The target is archease, a protein that assists RNA ligation. The site spans one of its helices and the neighbouring strands and loops, with a mix of charged, polar and hydrophobic side chains.

Target sequence: MIPRHLERPVRYEELDHTADVGIRAYGASLEELFVNAAAGMFSLIADLETVRPRGEVQVQVKGDDLGGLLVNWLQELLFLHETQHLLLCEFEAALDGTSLTGRARGEKIDKHRHELKLAIKAVTYHHLRIDPAKGIAEVIFDI

The starting binder has 75 residues and meets the site with two helices and the loop between them: MNYKEFRKLFDEFKKILRKIYEASGYNFDDDDDDDLDEEIKYILKKLRDLYRKMAPLYQYYYLKDKEEEKKKKKQ

Backbone model:
């Protein structure tokens, strides 16, 4: 009788009504929105249940506005994935104006344990939306 | 230059970056990575800076391509 989703809010979901691949993240704060957007992006890349938080990386990004900051946050994490063979599964973000200090935890890709799903080429500004009052952020990716 | 051409160049750049990080011996979870040669650290930093400059160009070509698709769908 007690489904687990009643104990925790939904963090993100895939966008259903578009030809493009994207996610909608939920959160009560900007930090939560940014964290959940990162988790959503990596859930498209791999099965996150198979990724262990064995190592940690810290990143610092800036943007001209909140939308640019979100894109730069996600693009920096994608850089780590693409250039350093990382799968990231846990995220933290601290925002200060249009600056962000982030932490991410994960591990090197292991062909025997990890199943890769989508190859994301870039985070885009296409239909980018951040609505803190409604607690959502929507991001579309180029694959 | 168009979106398809830039995308191909960006993909090639990222593949080269991946190989350079591997050859350098860089390890993301080694916070005390003082063993890396300072010249190697400098090169990796400059390449990361270049990647960050290319990302806005990707956005420009991507959005321009989306605008051209809208014009083709018009009346």
């Amino acid at each position: 009788m007690i489904p687990r989703h009643l104990e925790r809010p939904v963090r993100y979901e895939e966008l259903d009504h578009t030809a493009d691949v994207g996610i909608r993240a939920y959160g009560a704060s900007l930090e939560e929105l940014f964290v959940n957007a990162a988790a959503g992006m990596f859930s498209l890349i791999a099965d996150l249940e198979t990724v262990r938080p064995r190592g940690e990386v810290q990143v610092q990004v800036k943007g001209d506005d909140l939308g640019g900051l979100l894109v730069n946050w996600l693009q920096e994490l994608l850089f780590l994935h693409e250039t350093q063979h990382l799968l990231l599964c846990e995220f933290e973000a601290a925002l200060d104006g249009t600056s962000l200090t982030g932490r991410a935890r994960g591990e090197k890709i292991d062909k025997h344990r990890h199943e890769l799903k989508l190859a994301i080429k870039a985070v885009t500004y296409h239909h980018l939306r951040i609505d803190p009052a409604k607690g959502i952020a929507e991001v579309i990716f180029d694959i | 230059m168009n979106y398809k051409e830039f995308r191909k160049l960006f993909d090639e750049f990222k593949k080269i970056l991946r190989k350079i990080y591997e050859a350098s011996g860089y390890n993301f979870d080694d916070d005390d990575d003082d063993d890396l040669d300072e010249e190697i650290k400098y090169i990796l930093k400059k390449l990361r800076d270049l990647y960050r400059k290319m990302a806005p160009l990707y956005q420009y070509y991507y959005l321009k391509d989306k605008e051209e698709e809208k014009k083709k769908k018009k009346q």

All structures and binding outcomes here are computational estimates, and none has been measured. Each design is built on the best design so far, initially the starting binder, and compared with it. Edits are always to the binder, and residues belong to the binder unless marked as the target's.

Y58F+Y62F removes two hydroxyls from the second helix. Y58 rests against target A122 and hydrogen bonds to target D142, while Y62 lies against target T124, H126 and D142. Predicted affinity worsens sharply, and the edits are dropped. F58 has no lasting contact, and F62 keeps only target H126. The hydroxyls may hold these rings against the acidic side chain, though the effects of the two edits cannot be separated.

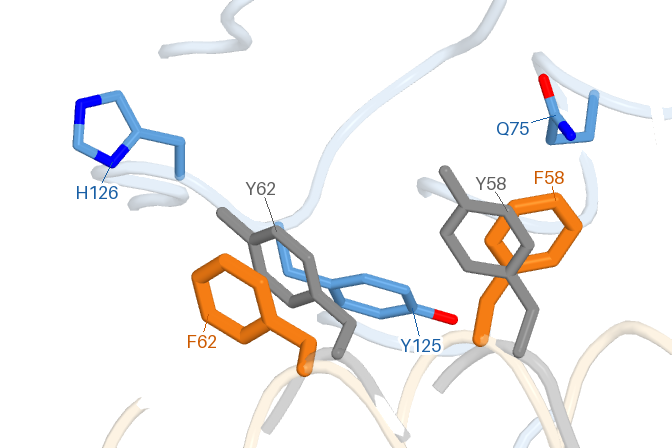
Y58F and Y62F near target Y125 and H126, with the old binder overlaid on the new pose, old side chains gray, new ones orange and target residues blue. The close-ups each come from a single predicted structure, whose polar contacts are dashed; the text counts only contacts that most of the models share.

Y58K+Q59K replaces the same tyrosine beside target D142, along with Q59, which hydrogen bonds to the backbone of target V123 and Y125. With both in place, the binder is predicted to fall far behind the best design so far, which stays. The variant cannot be placed reliably on the target, so no contacts explain the result. Lysine offers neither a flat ring nor an amide, which may matter.

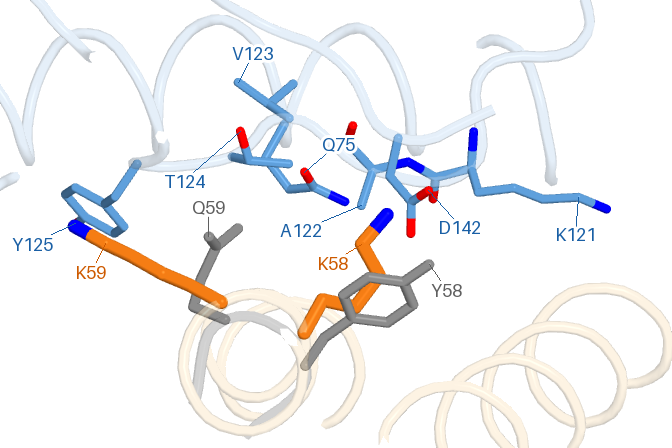
Y58K and Q59K, overlaid on the earlier design's pose, near target A122, V123, Y125 and D142.

Y62R+L63Y changes two neighbours that both touch target H126. The short version: much worse predicted binding, so neither is kept. R62 forms a salt bridge with target D20, but K66 loses its own bridge to that residue, and Y63 finds no partner. The binder appears to swap one salt bridge for another while giving up useful packing.

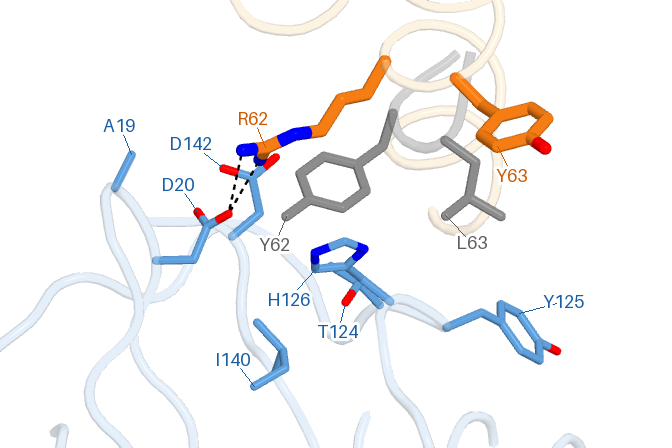
Y62R and L63Y near target D20, T124, H126 and D142.

Y26Q+Y62F alters the loop tyrosine that leans on target Q84 and the ring lying against target T124, H126 and D142. The predicted outcome is a loss of binding, and the pair is set aside. Q26 no longer engages the target, while F62 this time retains the tyrosine's contacts. That points toward the loop edit, although the missing hydroxyl could also contribute.

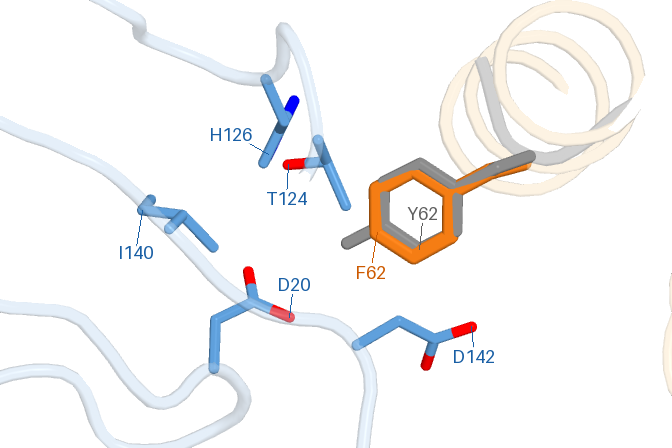
Y62F beside target T124, H126 and D142.

R18Y+R48P replaces an arginine in each helix. R18 hydrogen bonds to the backbone of target E82 and touches target T83 and H85; R48 pairs with target E76 and lies against target F79. Computed affinity drops steeply, and the edits are discarded. Y18 hydrogen bonds to target H85, but E22 loses its hold there. P48 still touches target F79, without the salt bridge, and proline probably strains the helix too.

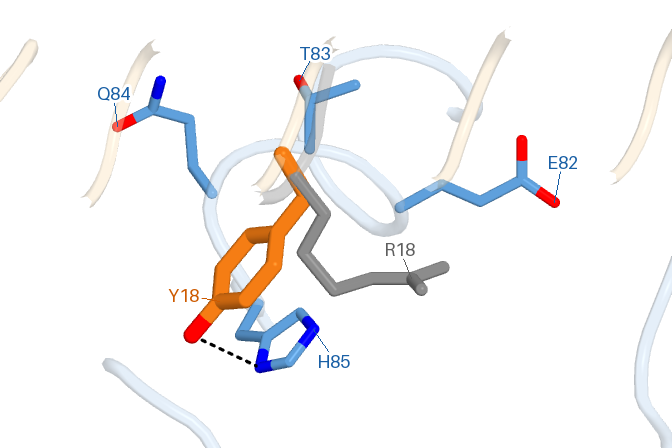
R18Y near target E82, T83 and H85.

R18K+F28D shortens the arginine beside target E82 and puts an acid in place of the loop ring that touches target G55, V57, L86, E107 and K108. The resulting binder is predicted to underperform the best design so far and is not kept. K18 touches only target H85, and D28 contacts target Q84, including a backbone hydrogen bond. A small charged group is probably a poor cover for valine and leucine, and lysine does not reproduce the arginine's hydrogen bond.

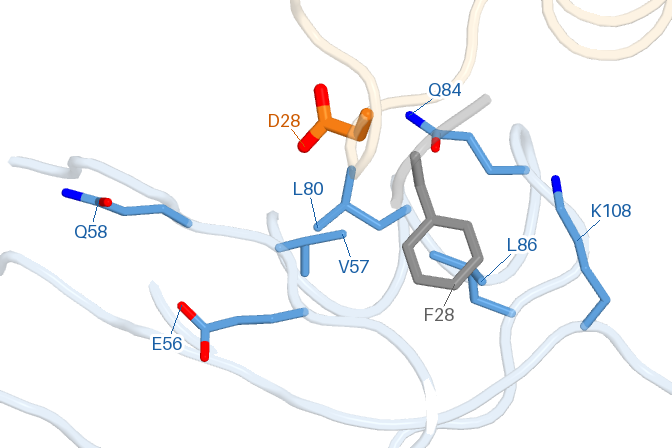
F28D near target V57, Q84 and L86.

Y26G+F28A strips the loop of the rings that meet target Q84 and the patch around target V57 and L86. In brief, binding is expected to be worse, and both rings stay. Neither new residue maintains contact, suggesting that the loop needs some bulk to reach the target.

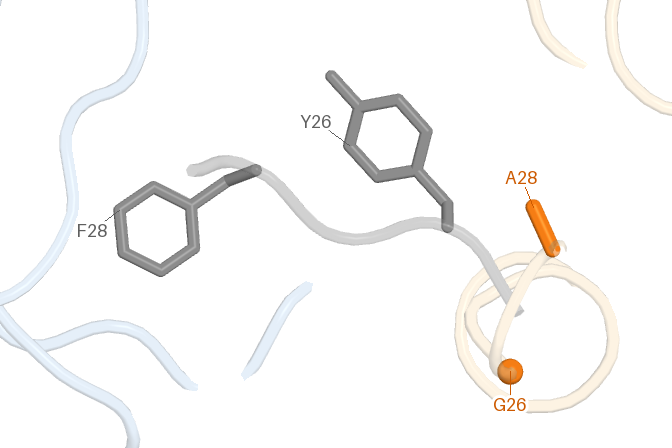
Y26G and F28A, with the old binder overlaid on the new pose and no target residue near enough to draw.

R7T+D11Y edits the first helix. R7 pairs with target D142 and hydrogen bonds to the backbone of target I143, but sits close to the like charge of target K121, with which D11 forms a salt bridge. The computed outcome is no real change in binding, and the edits are not adopted. Both positions lose their contacts. Either these exposed bridges are worth little, or relief from repulsion offsets their loss.

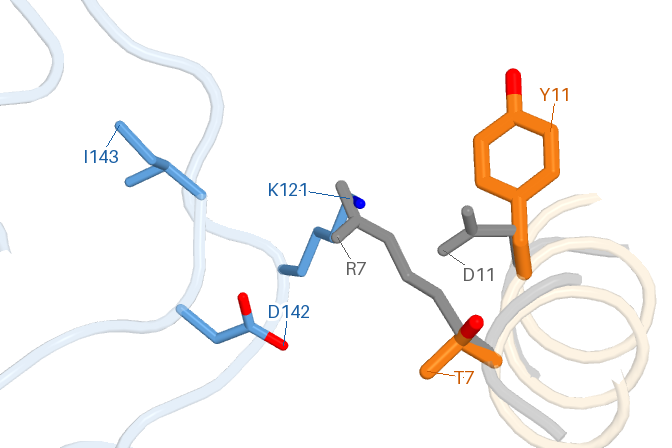
R7T and D11Y near target K121, D142 and I143.

R18Y+R48M again replaces the arginines that bond to target E82 and E76. Predicted affinity is far lower, so the arginines remain. Y18 touches only target H85, and M48 lies against target F79 and T83, while Y51 loses target Q75. Methionine suits a helix, so proline alone is unlikely to explain the earlier result. Y18 and the lost bridge to target E76 are common to both designs, and either could be responsible.

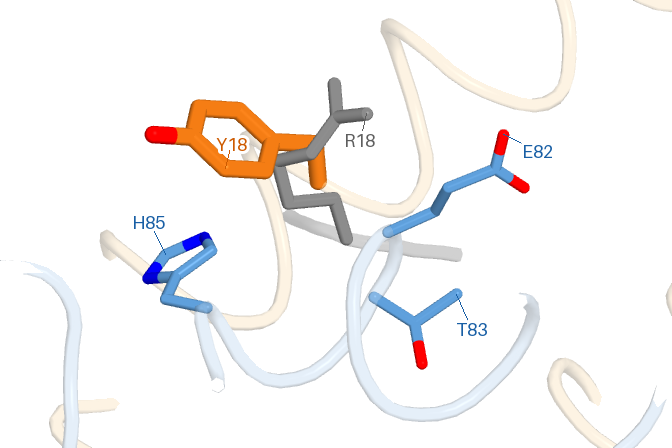
R18Y beside target E82, T83 and H85.

E22Q+R52Q neutralizes E22, which hydrogen bonds to target H85, and R52, which pairs with target E76. This binder is expected to trail the best design so far, which stands. Both glutamines hydrogen bond to the same partners, but the salt bridge and the packing against target H85 are gone. Neutral hydrogen bonds seem an incomplete substitute for at least one of these charges.

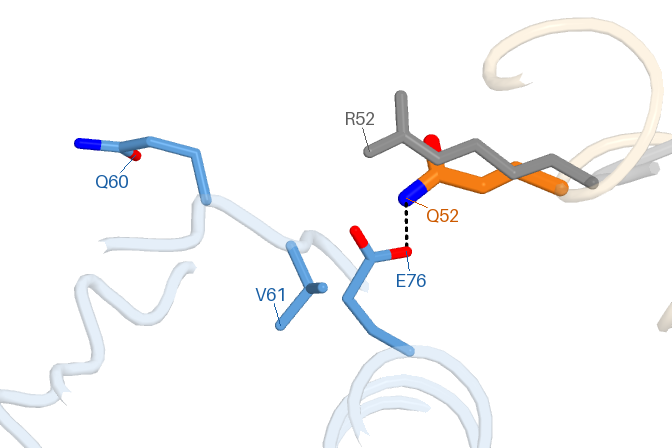
R52Q beside target E76.

Y21S+Q59F removes a ring covering target F79, T83 and Q84, and the amide that bonds to the backbone of target V123 and Y125. The short version is that binding is predicted to be much weaker, and neither edit survives. S21 hydrogen bonds to target Q84, F59 touches only target Y125, and F28 picks up target F79 and T83. Serine is probably too small to cover this surface, and phenylalanine's ring cannot replace the backbone hydrogen bonds.

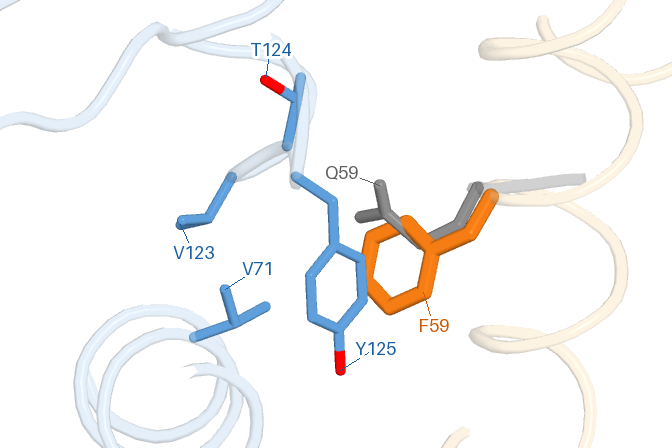
Q59F near target V123, T124 and Y125.

F28L+R52E trims the loop ring beside target V57 and L86 and reverses the charge paired with target E76. The result is a predicted loss of binding, and the pair is dropped. L28 keeps those hydrophobic partners but loses the ring's others, while E52 makes no lasting contact. Reduced coverage and acid facing acid are both plausible costs.

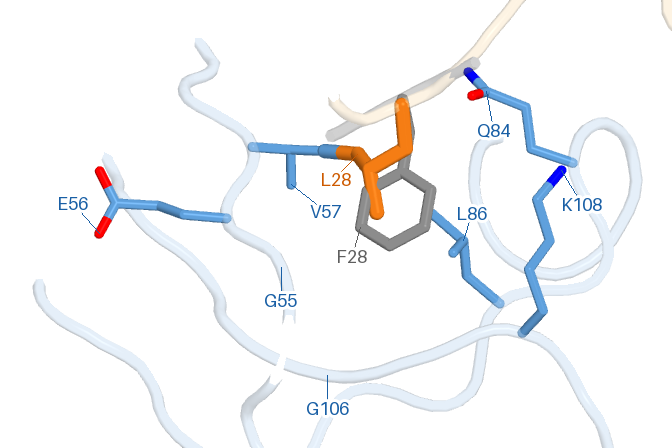
F28L near target V57 and L86.

D11A+L17Q removes the salt bridge to target K121 and makes polar a leucine that touches target T83. Modelled affinity worsens greatly, and the edits go no further. A11 makes no contact, while Q17 touches target F79 and T83. The contacts do not explain so large a drop. Since the same bridge was lost in R7T+D11Y without apparent cost, a polar group at a hydrophobic position is the likelier cause.

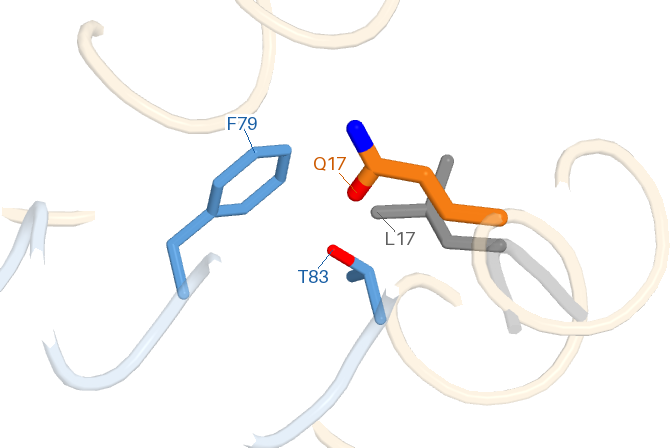
L17Q beside target F79 and T83.

A55R+Y58N enlarges an alanine that just grazes target Q75 and shrinks the tyrosine against target A122 and D142. With these edits, the binder is predicted to underperform the best design so far, which is retained. R55 meets target Q75 and pairs with target E76, but Y51 loses target Q75, and N58 only brushes target A122. The new bridge apparently cannot make up for the lost tyrosine contacts.

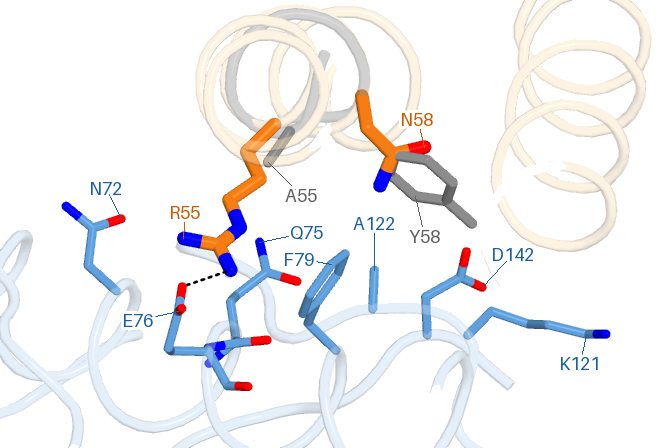
A55R and Y58N near target Q75, E76, A122 and D142.

Y3F+D11K removes a hydroxyl that hydrogen bonds to target D142 and reverses the charge paired with target K121. In short, computed binding is weaker, and the edits are left behind. F3 hardly reaches target D142, and K11 has no partner. The lost hydrogen bond may be the cost, or lysine may repel target K121.

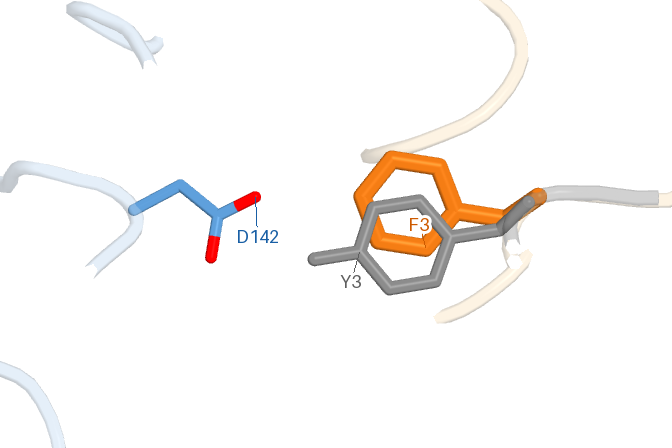
Y3F near target D142.

R7K+K14V changes the arginine between target D142, I143 and K121, and a lysine that pairs with target E82 and hydrogen bonds to the backbone of target K121. The predicted outcome is a gain in binding, and this becomes the best design so far. K7 keeps the salt bridge and backbone hydrogen bond without the close approach of like charges. V14 still touches target E82 but gives up the lysine's polar bonds. Less positive charge crowded around target K121 may explain the gain, though neither edit is tested alone.

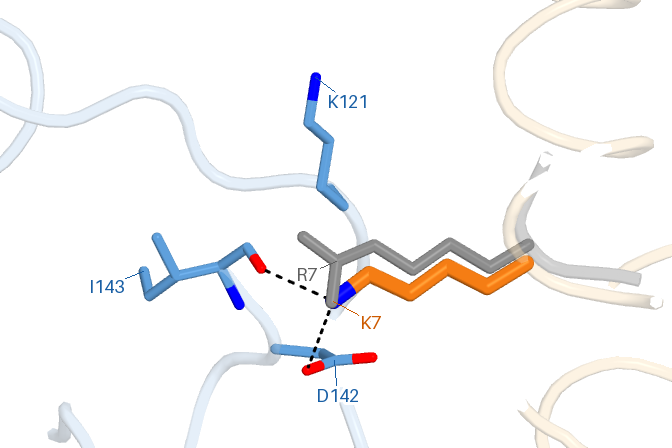
R7K near target K121, D142 and I143.

D29M+Q59N, built on R7K+K14V, replaces a loop aspartate with no lasting target contact and shortens the amide bonded to the backbone of target V123 and Y125. Predicted affinity improves, and both edits are carried forward. M29 settles against target G55, E56, L86 and G106, while F28 gains target L80 and Q84, including a backbone hydrogen bond. N59 preserves the glutamine's contacts. The added hydrophobic packing is the more visible explanation, but the shorter amide may also help.

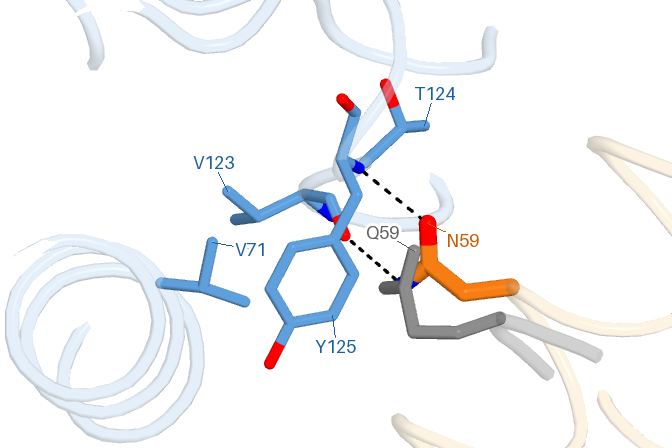
Q59N beside target V123, T124 and Y125.

The best design overall carries R7K+K14V+D29M+Q59N. It is predicted to bind better than the start, with a confidently modelled interface.

Final sequence: MNYKEFKKLFDEFVKILRKIYEASGYNFMDDDDDDLDEEIKYILKKLRDLYRKMAPLYNYYYLKDKEEEKKKKKQ

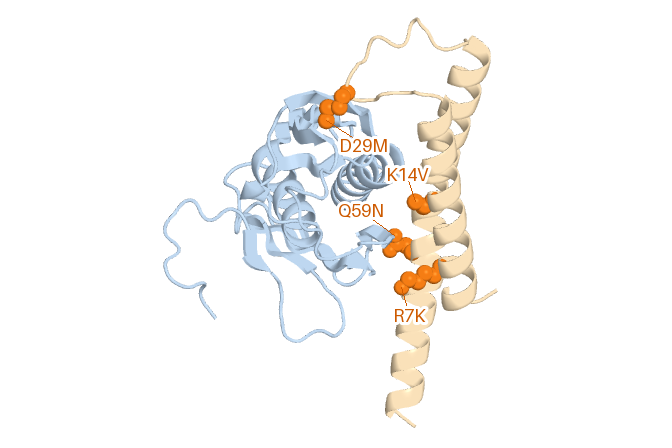
The whole final complex, with the target pale blue, the binder pale orange and side chains that differ from the start as orange spheres.

Because the edits come in pairs, the preferences at single positions remain inferences. Along the target's helix, the predictions favor a hydrophobic L17, aromatic Y21 and Y51 over target F79, and arginines at 18, 48 and 52 facing target E82 and E76. In the binder's loop, they favor keeping Y26 by target Q84, with the bulky hydrophobic F28 and M29 covering target V57, L80 and L86.

On the other side of the site, the predictions favor tyrosines at 3, 58 and 62 around target D142 and an amide at 59 for the backbone of target V123 and Y125. Lysine at 7 with valine at 14 suits the surface near target K121, where the salt bridge from D11 looks dispensable. The predictions argue against shrinking the interface rings, putting polar groups at hydrophobic positions, placing like charges face to face, and trading established packing for a new salt bridge.